# Editing a nanobody against a helix-turn-helix protein from Desulfovibrio ferrophilus

A tryptophan, with a tyrosine one helical turn away, gives this binding site an aromatic edge. Nearby are small hydrophobic residues, a glutamate and several arginines. The target is a putative transcription regulator with a helix-turn-helix domain from Desulfovibrio ferrophilus, and the sequence may be just one domain of it.

Target sequence: MEKIIVNLCESLHLQKPNRQARLKAWMVTYGLESRELARAAGVSPQMMSMIISGRRAPRERIERLVQAGVPRELLPDPREGKRSSSSSIA

Starting nanobody (VHH): QVKLQQSGGGLVQPGGSLRLSCAASESDFIMNTRGWYRQAPGNQRELVATIQITGKAKYADSVKGRFTISRDNAKNTVYLQMNNLEPGDTAVYYCNLREFLDSGSTEDYWGQGTQVTVSS

All structures here are computed, and every verdict on binding comes from a prediction about the interface, with nothing measured. Residues are numbered sequentially along each chain, not by an antibody scheme.

In the starting model, the nanobody's CDR1 lies against target Leu32 and the helix carrying Glu36, with binder Met31 reaching target Trp26, Leu32, Leu37, Ala68 and Val70. CDR2 meets target Trp26, Tyr30, Gln67 and Gly69, while CDR3 rests on target Ala40 and Ala68. Each mutant is built on the current lead and compared with it, beginning with this design.

## Glutamine 52 to glutamate and threonine 54 to serine

In CDR2, Gln52 hydrogen-bonds to the backbone of target Gln67 and touches Gly69, while Thr54 leans on target Trp26 and Tyr30. With both replaced, the nanobody is predicted to bind worse. The model cannot place it reliably, so there are no new contacts to read, and neither edit can be blamed alone.

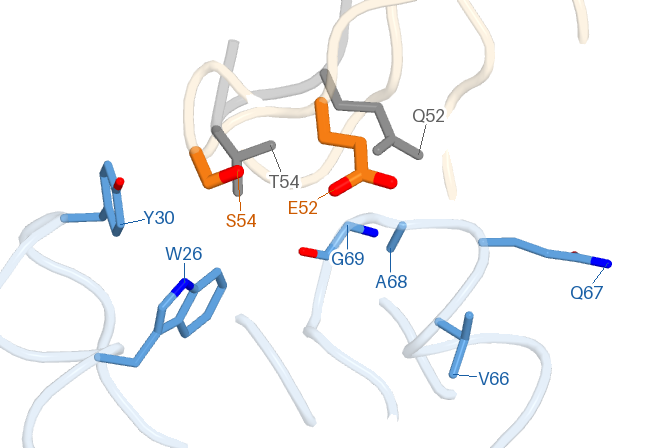
Binder threonine 54 to serine and glutamine 52 to glutamate near target Trp26, Tyr30, Gln67 and Gly69, with old side chains gray, new ones orange and target residues blue. Only one of the repeated predictions is pictured each time, with dashes for its possible hydrogen bonds; only those that persist from model to model count as bonds in the text.

## Glutamine 52 to aspartate

Here only Gln52, the partner of the target's Gln67 backbone, changes. The edit is predicted to weaken binding and leaves the pose uncertain. Aspartate is shorter and cannot donate a hydrogen bond as an amide does. Its negative charge may also sit poorly near backbone carbonyls.

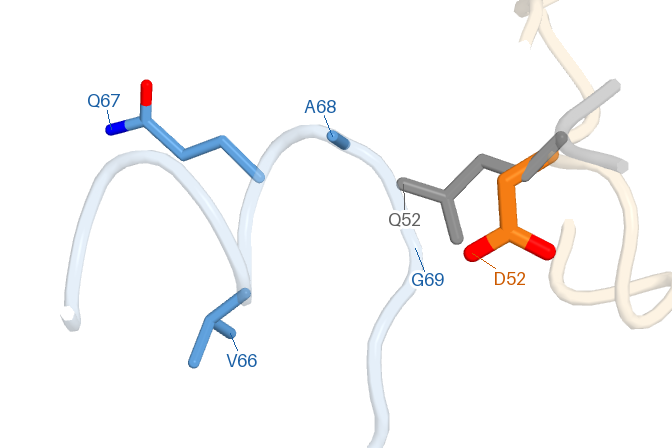
Binder glutamine 52 to aspartate beside target Val66 through Gly69.

## Phenylalanine 29 to asparagine and glutamine 52 to histidine

Binder Phe29 lies across target Glu36, Arg39 and Ala40, and Gln52 sits by target Gln67 and Gly69. This mutant is also predicted to bind worse, without a dependable pose. Asparagine gives up a broad nonpolar face and histidine is stiffer than glutamine, so either could be responsible.

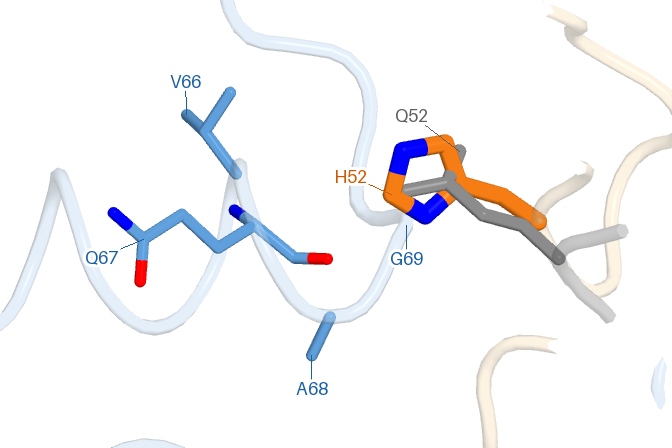
Binder glutamine 52 to histidine next to target Val66, Gln67, Ala68 and Gly69.

## Isoleucine 30 to threonine and phenylalanine 100 to valine

Binder Ile30 touches target Leu32 and bonds to Glu36 through its own backbone. In CDR3, Phe100 covers target Ala40 and Ala68. Together the edits are predicted to weaken binding, and no clear binding mode emerges. Both remove nonpolar surface, but their effects cannot be separated.

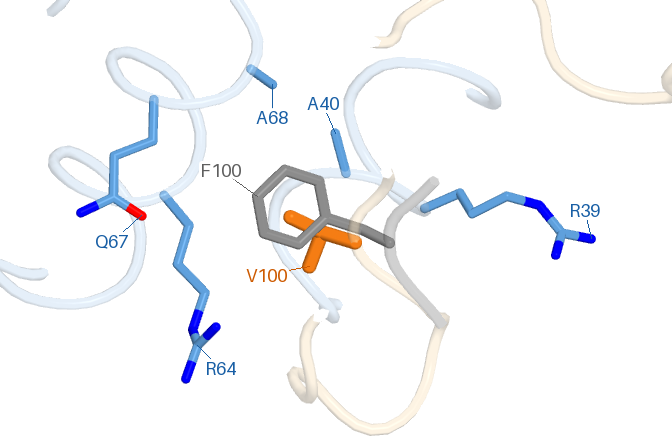
Binder phenylalanine 100 to valine among target Arg39, Ala40, Arg64, Gln67 and Ala68.

## Phenylalanine 100 to leucine

This time the ring over target Ala40 and Ala68 is replaced by itself. The prediction is for worse binding, again with an unsettled pose. Leucine is still hydrophobic, so its branched shape may be what suits the two alanines poorly.

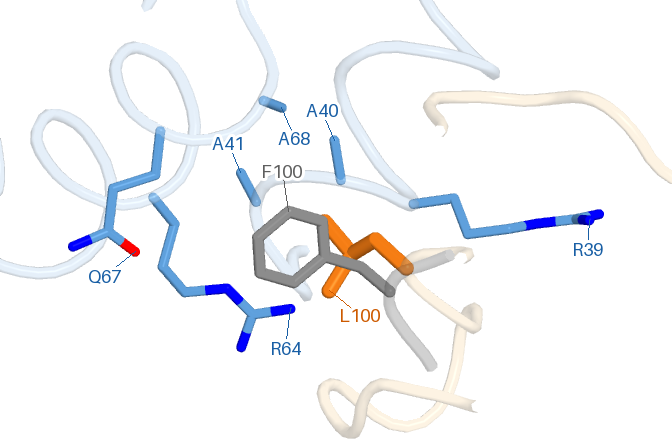
Binder phenylalanine 100 to leucine, laid onto the earlier design's pose, near target Ala40, Arg64 and Ala68.

## Serine 103 to arginine

Ser103 in CDR3 only grazes target Arg64. With arginine there, the nanobody is predicted to bind worse and cannot be positioned with confidence. Repulsion from the target's arginines is plausible, though no contacts are available to support it.

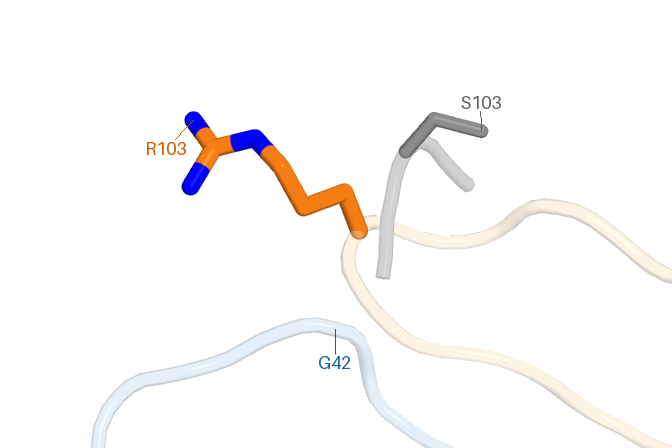
Binder serine 103 to arginine near target Gly42.

## Leucine 101 to phenylalanine

Binder Leu101 makes only glancing contact with target Arg39. Phenylalanine is predicted to weaken binding, and the model finds no convincing placement. So light an original contact does not explain the loss. The starting design remains the current lead.

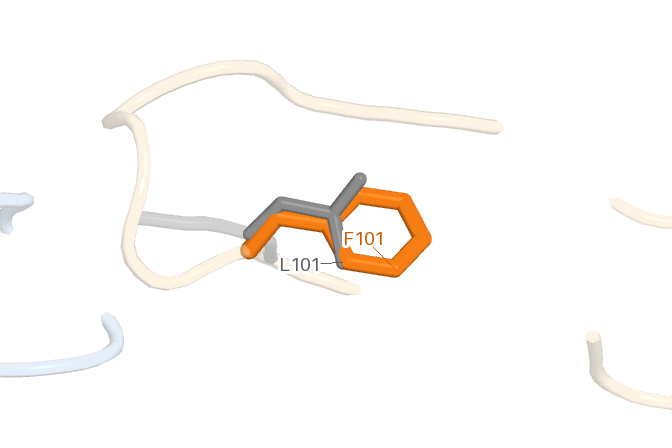
Binder leucine 101 to phenylalanine, with no target residue close enough to be drawn.

## Isoleucine 30 to arginine and aspartate 102 to glutamine

Binder Ile30 has its side chain on target Leu32 and its backbone bonded to Glu36, while Asp102 just brushes target Arg39 and Gly42. The double mutant is predicted to bind better and becomes the current lead, carrying both edits forward.

Arg30 gives up the Leu32 contact but keeps the backbone bond to Glu36, and Gln102 gains a hydrogen bond to the backbone of target Val43. A positive charge near Glu36 might help, although no salt bridge appears. So might the longer, neutral side chain at 102. Neither edit can take the credit alone.

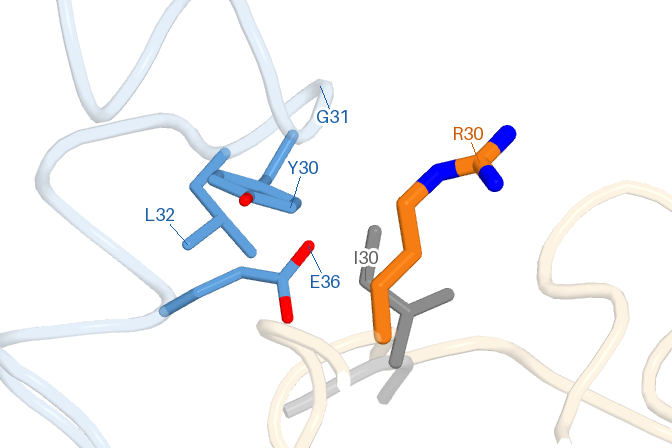
Binder isoleucine 30 to arginine beside target Tyr30, Gly31, Leu32 and Glu36.

## Threonine 54 to leucine and leucine 101 to phenylalanine

Binder Thr54 sits against target Trp26 and Tyr30, and Leu101 skims target Arg39. Enlarging both is predicted to weaken binding severely, and the pose becomes unreliable. Leucine may crowd the target's aromatic pair, but Phe101 was already unfavorable alone, so the share due to position 54 is unknown.

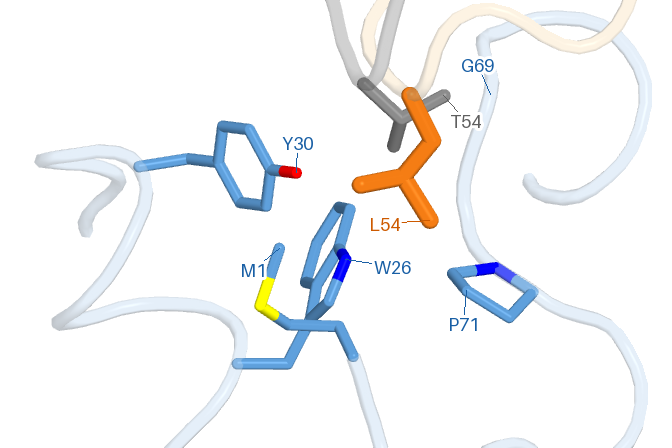
Binder threonine 54 to leucine near target Trp26, Tyr30, Gly69 and Pro71.

## Isoleucine 53 to methionine

In the current lead, Ile53 of CDR2 rests on target Tyr30 and Leu32. The methionine mutant is predicted to bind worse. Met53 keeps those contacts and reaches Trp26 as well, but the backbones of binder Arg30 and Met31 lose their hydrogen bonds to target Glu36. The longer side chain may nudge CDR1 out of position, costing more than the extra packing returns.

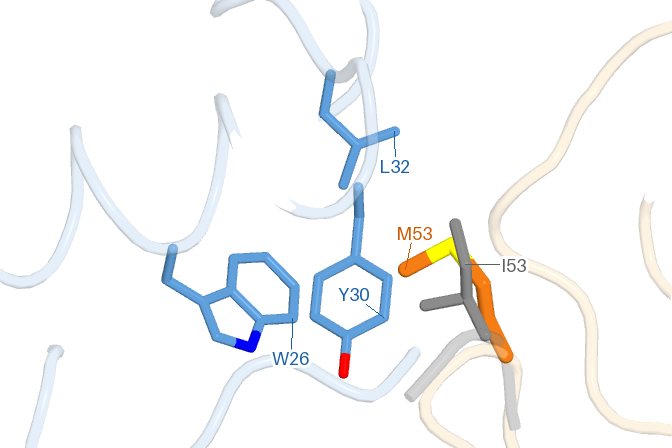
Binder isoleucine 53 to methionine against target Trp26, Tyr30 and Leu32.

## Arginine 30 to lysine and leucine 101 to methionine

Binder Arg30 holds target Glu36 through its backbone, and Leu101 hardly meets target Arg39. Predicted binding is about the same after both edits, so neither is kept.

Lys30 preserves the backbone bond, packs against Glu36 and hydrogen-bonds to the backbone of target Gly31. The backbone of Met101 bonds to target Arg64. These conservative swaps seem tolerated together, but the added contacts bring no clear gain.

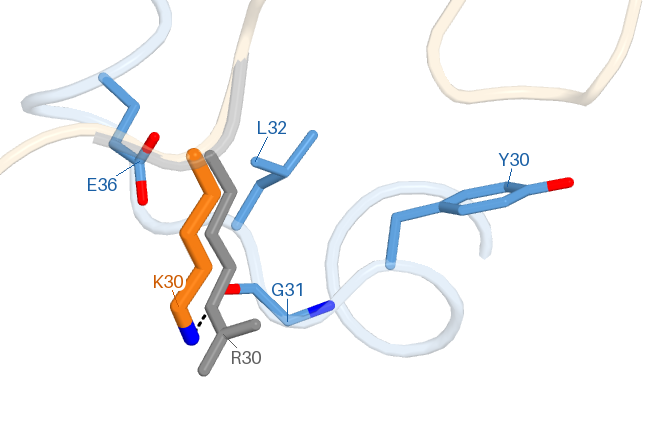
Binder arginine 30 to lysine near target Tyr30, Gly31, Leu32 and Glu36.

## Phenylalanine 100 to serine

In the current lead, Phe100 covers target Ala40 and Ala68, and its backbone hydrogen-bonds to target Arg39. Removing the ring leaves predicted binding essentially unchanged, and the edit is not adopted. Ser100 loses Ala68 but retains Ala40 and the Arg39 bond. In this background the ring appears dispensable, perhaps because the loop's backbone stays in place.

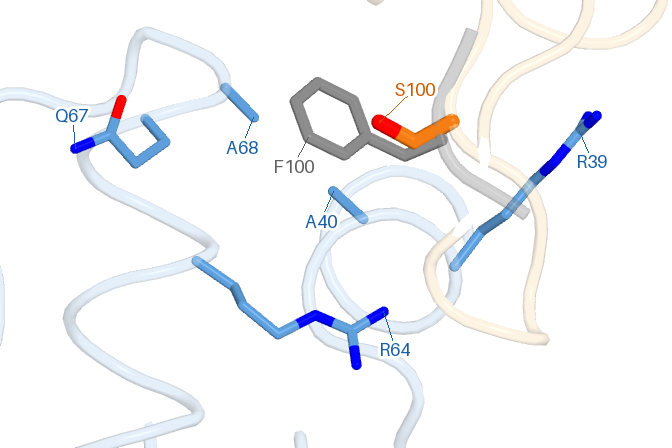
Binder phenylalanine 100 to serine near target Arg39, Ala40, Arg64 and Ala68.

## Serine 105 to aspartate

Ser105 in CDR3 has no lasting contact with the target. The mutant is predicted to bind about as well as the current lead, which stays. Asp105 finds no steady partner either. Elsewhere, binder Gln52 loses its bond to the target's Gln67 backbone, suggesting that this bond is not essential.

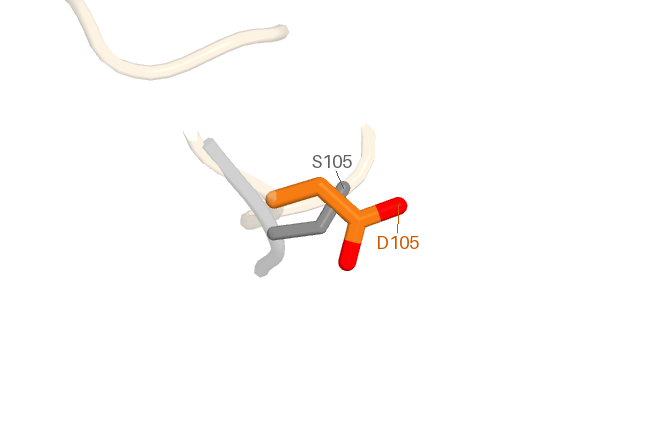
Binder serine 105 to aspartate, with no target residue near enough to show.

## Phenylalanine 100 to leucine, with Arg30 and Gln102 in place

Leucine again replaces the Phe100 that covers target Ala40 and Ala68 and now also bonds to Arg39. It is once more predicted to weaken binding.

Leu100 only brushes target Ala40 and Arg64, and the Arg39 bond is gone. The backbone of binder Leu101 gains a bond to Arg64, but that of Met31 loses its bond to target Glu36. Since serine is tolerated, losing the ring cannot be the whole cause. More likely, a branched side chain fits awkwardly and shifts the interface, which would also be consistent with the valine mutant.

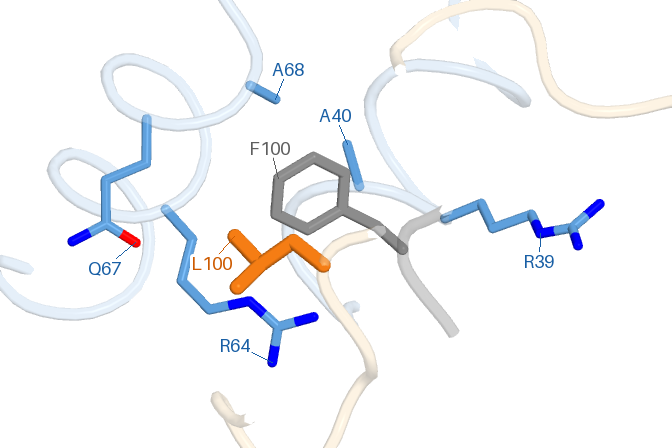
Binder phenylalanine 100 to leucine beside target Arg39, Ala40, Arg64, Gln67 and Ala68.

## Threonine 54 to serine

This edit takes a methyl group from Thr54, which touches target Trp26 and Tyr30. It is predicted to strengthen binding, and Ser54 joins the current lead.

Ser54 leaves Trp26, stays against Tyr30 and adds a hydrogen bond from its own backbone to that tyrosine. The backbone of binder Leu101 picks up target Arg64, while Gln52 lets go of the Gln67 backbone. A smaller residue probably lets CDR2 settle closer to the tyrosine. The result also points to Glu52 as the likely problem in the first mutant, although the background differs.

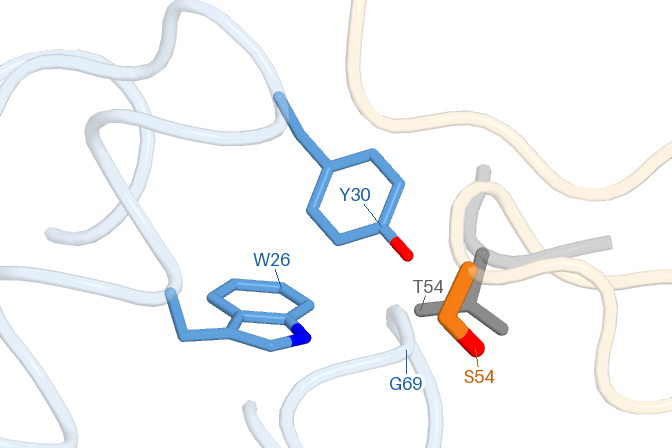
Binder threonine 54 to serine near target Trp26, Tyr30 and Gly69.

## Methionine 31 to leucine

Binder Met31 reaches into the hydrophobic patch of target Leu32, Leu37, Ala68 and Val70, with its backbone bonded to Glu36. The leucine mutant is predicted to bind better and takes over as the current lead.

Leu31 keeps Leu32, Ala68 and the Glu36 bond, but no longer reaches Leu37 or Val70. The contacts alone do not explain the gain. Leucine is less flexible than methionine and may fit the mouth of the patch more readily.

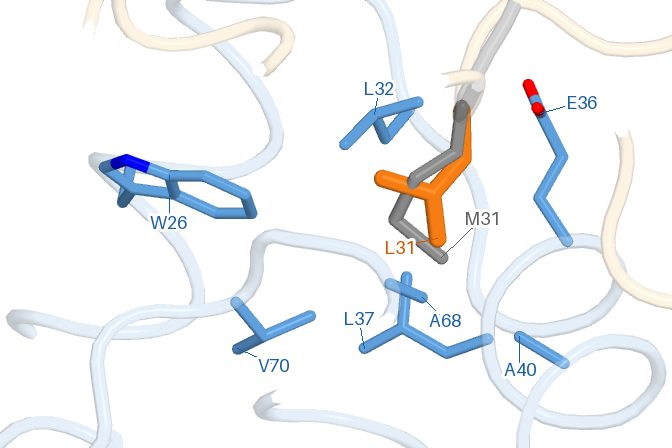
Binder methionine 31 to leucine among target Trp26, Leu32, Glu36, Leu37, Ala68 and Val70.

## Arginine 30 to histidine

Binder Arg30 now lies against target Gly31 and bonds to its backbone, while its own backbone holds Glu36. Histidine makes no real difference to predicted binding, so arginine stays.

His30 trades the Gly31 contacts for a side-chain hydrogen bond to Glu36 and keeps the backbone bond. Binder Gln102 also gains a backbone-to-backbone bond with target Arg39. Because histidine is mostly neutral, a full positive charge seems unnecessary at position 30.

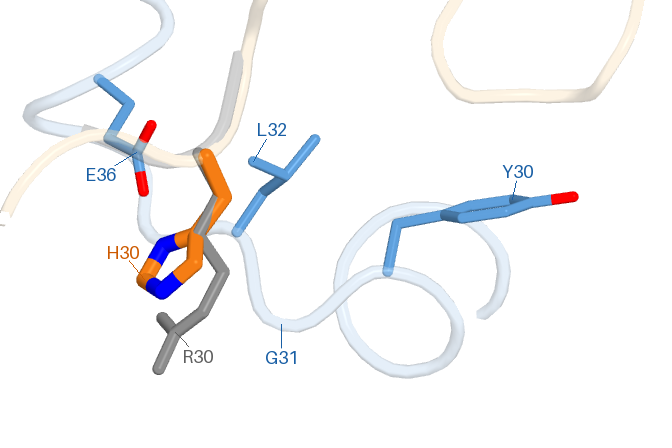
Binder arginine 30 to histidine by target Tyr30, Gly31, Leu32 and Glu36.

## Glutamate 99 to serine

Glu99 in CDR3 barely reaches target Arg39. Replacing it with serine is predicted to weaken binding, and the edit is dropped. Ser99 has the same faint contact, but the backbone of binder Gln102 loses a bond to target Arg64. Glutamate may attract the target's arginines from a distance or help shape the loop.

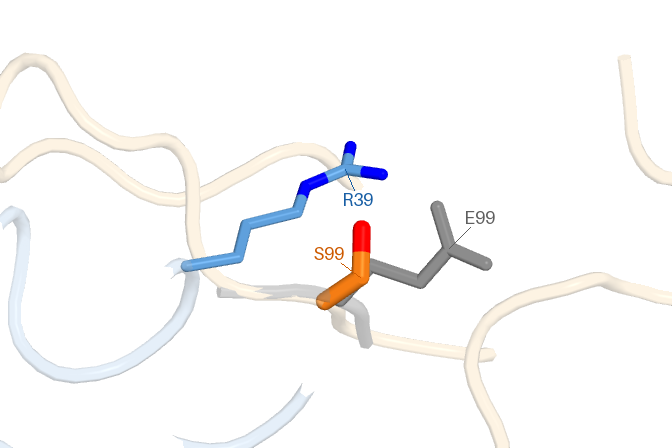
Binder glutamate 99 to serine near target Arg39.

## The resulting design

The best design carries isoleucine 30 to arginine, methionine 31 to leucine, threonine 54 to serine and aspartate 102 to glutamine. It is predicted to bind far better than the start, with a confidently modelled interface.

Final sequence: QVKLQQSGGGLVQPGGSLRLSCAASESDFRLNTRGWYRQAPGNQRELVATIQISGKAKYADSVKGRFTISRDNAKNTVYLQMNNLEPGDTAVYYCNLREFLQSGSTEDYWGQGTQVTVSS

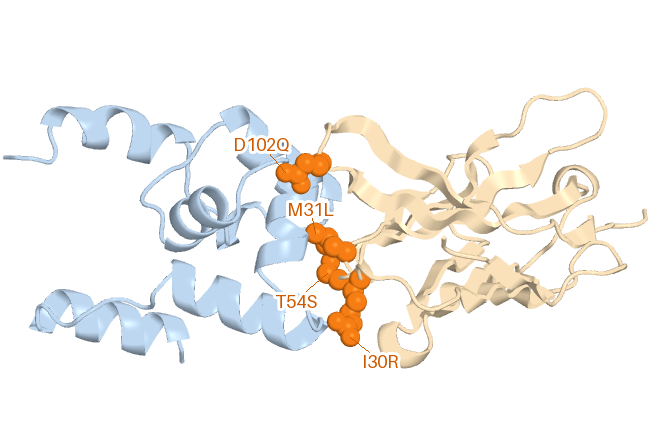
The whole final complex, with the target pale blue, the binder pale orange and side chains that differ from the start as orange spheres.

## What the target wants from a binder

The predictions favor a CDR1 whose backbone at positions 30 and 31 hydrogen-bonds to target Glu36. Binder position 31 does best with leucine, lying on target Leu32 and Ala68. Position 30 accepts arginine or histidine, and lysine alongside Met101. Phe29 stays on target Glu36 and Arg39, though it is never changed alone.

In CDR2, they favor isoleucine at 53 against target Trp26, Tyr30 and Leu32, and a small serine at 54 beside Tyr30. Glutamine is preferred at 52, next to target Gly69, even without its Gln67 bond.

In CDR3, Phe100 covers target Ala40, Gln67 and Ala68, although serine does about as well in an earlier lead. The backbones of Leu101 and Gln102 bond to target Arg64, and Glu99 is worth keeping despite its slight contact.

The models argue against acidic residues at binder position 52, methionine at 53, leucine at 100, phenylalanine at 101 and arginine at 103. More broadly, they favor keeping the backbone hydrogen bonds to target Glu36 over reaching for extra side-chain contacts.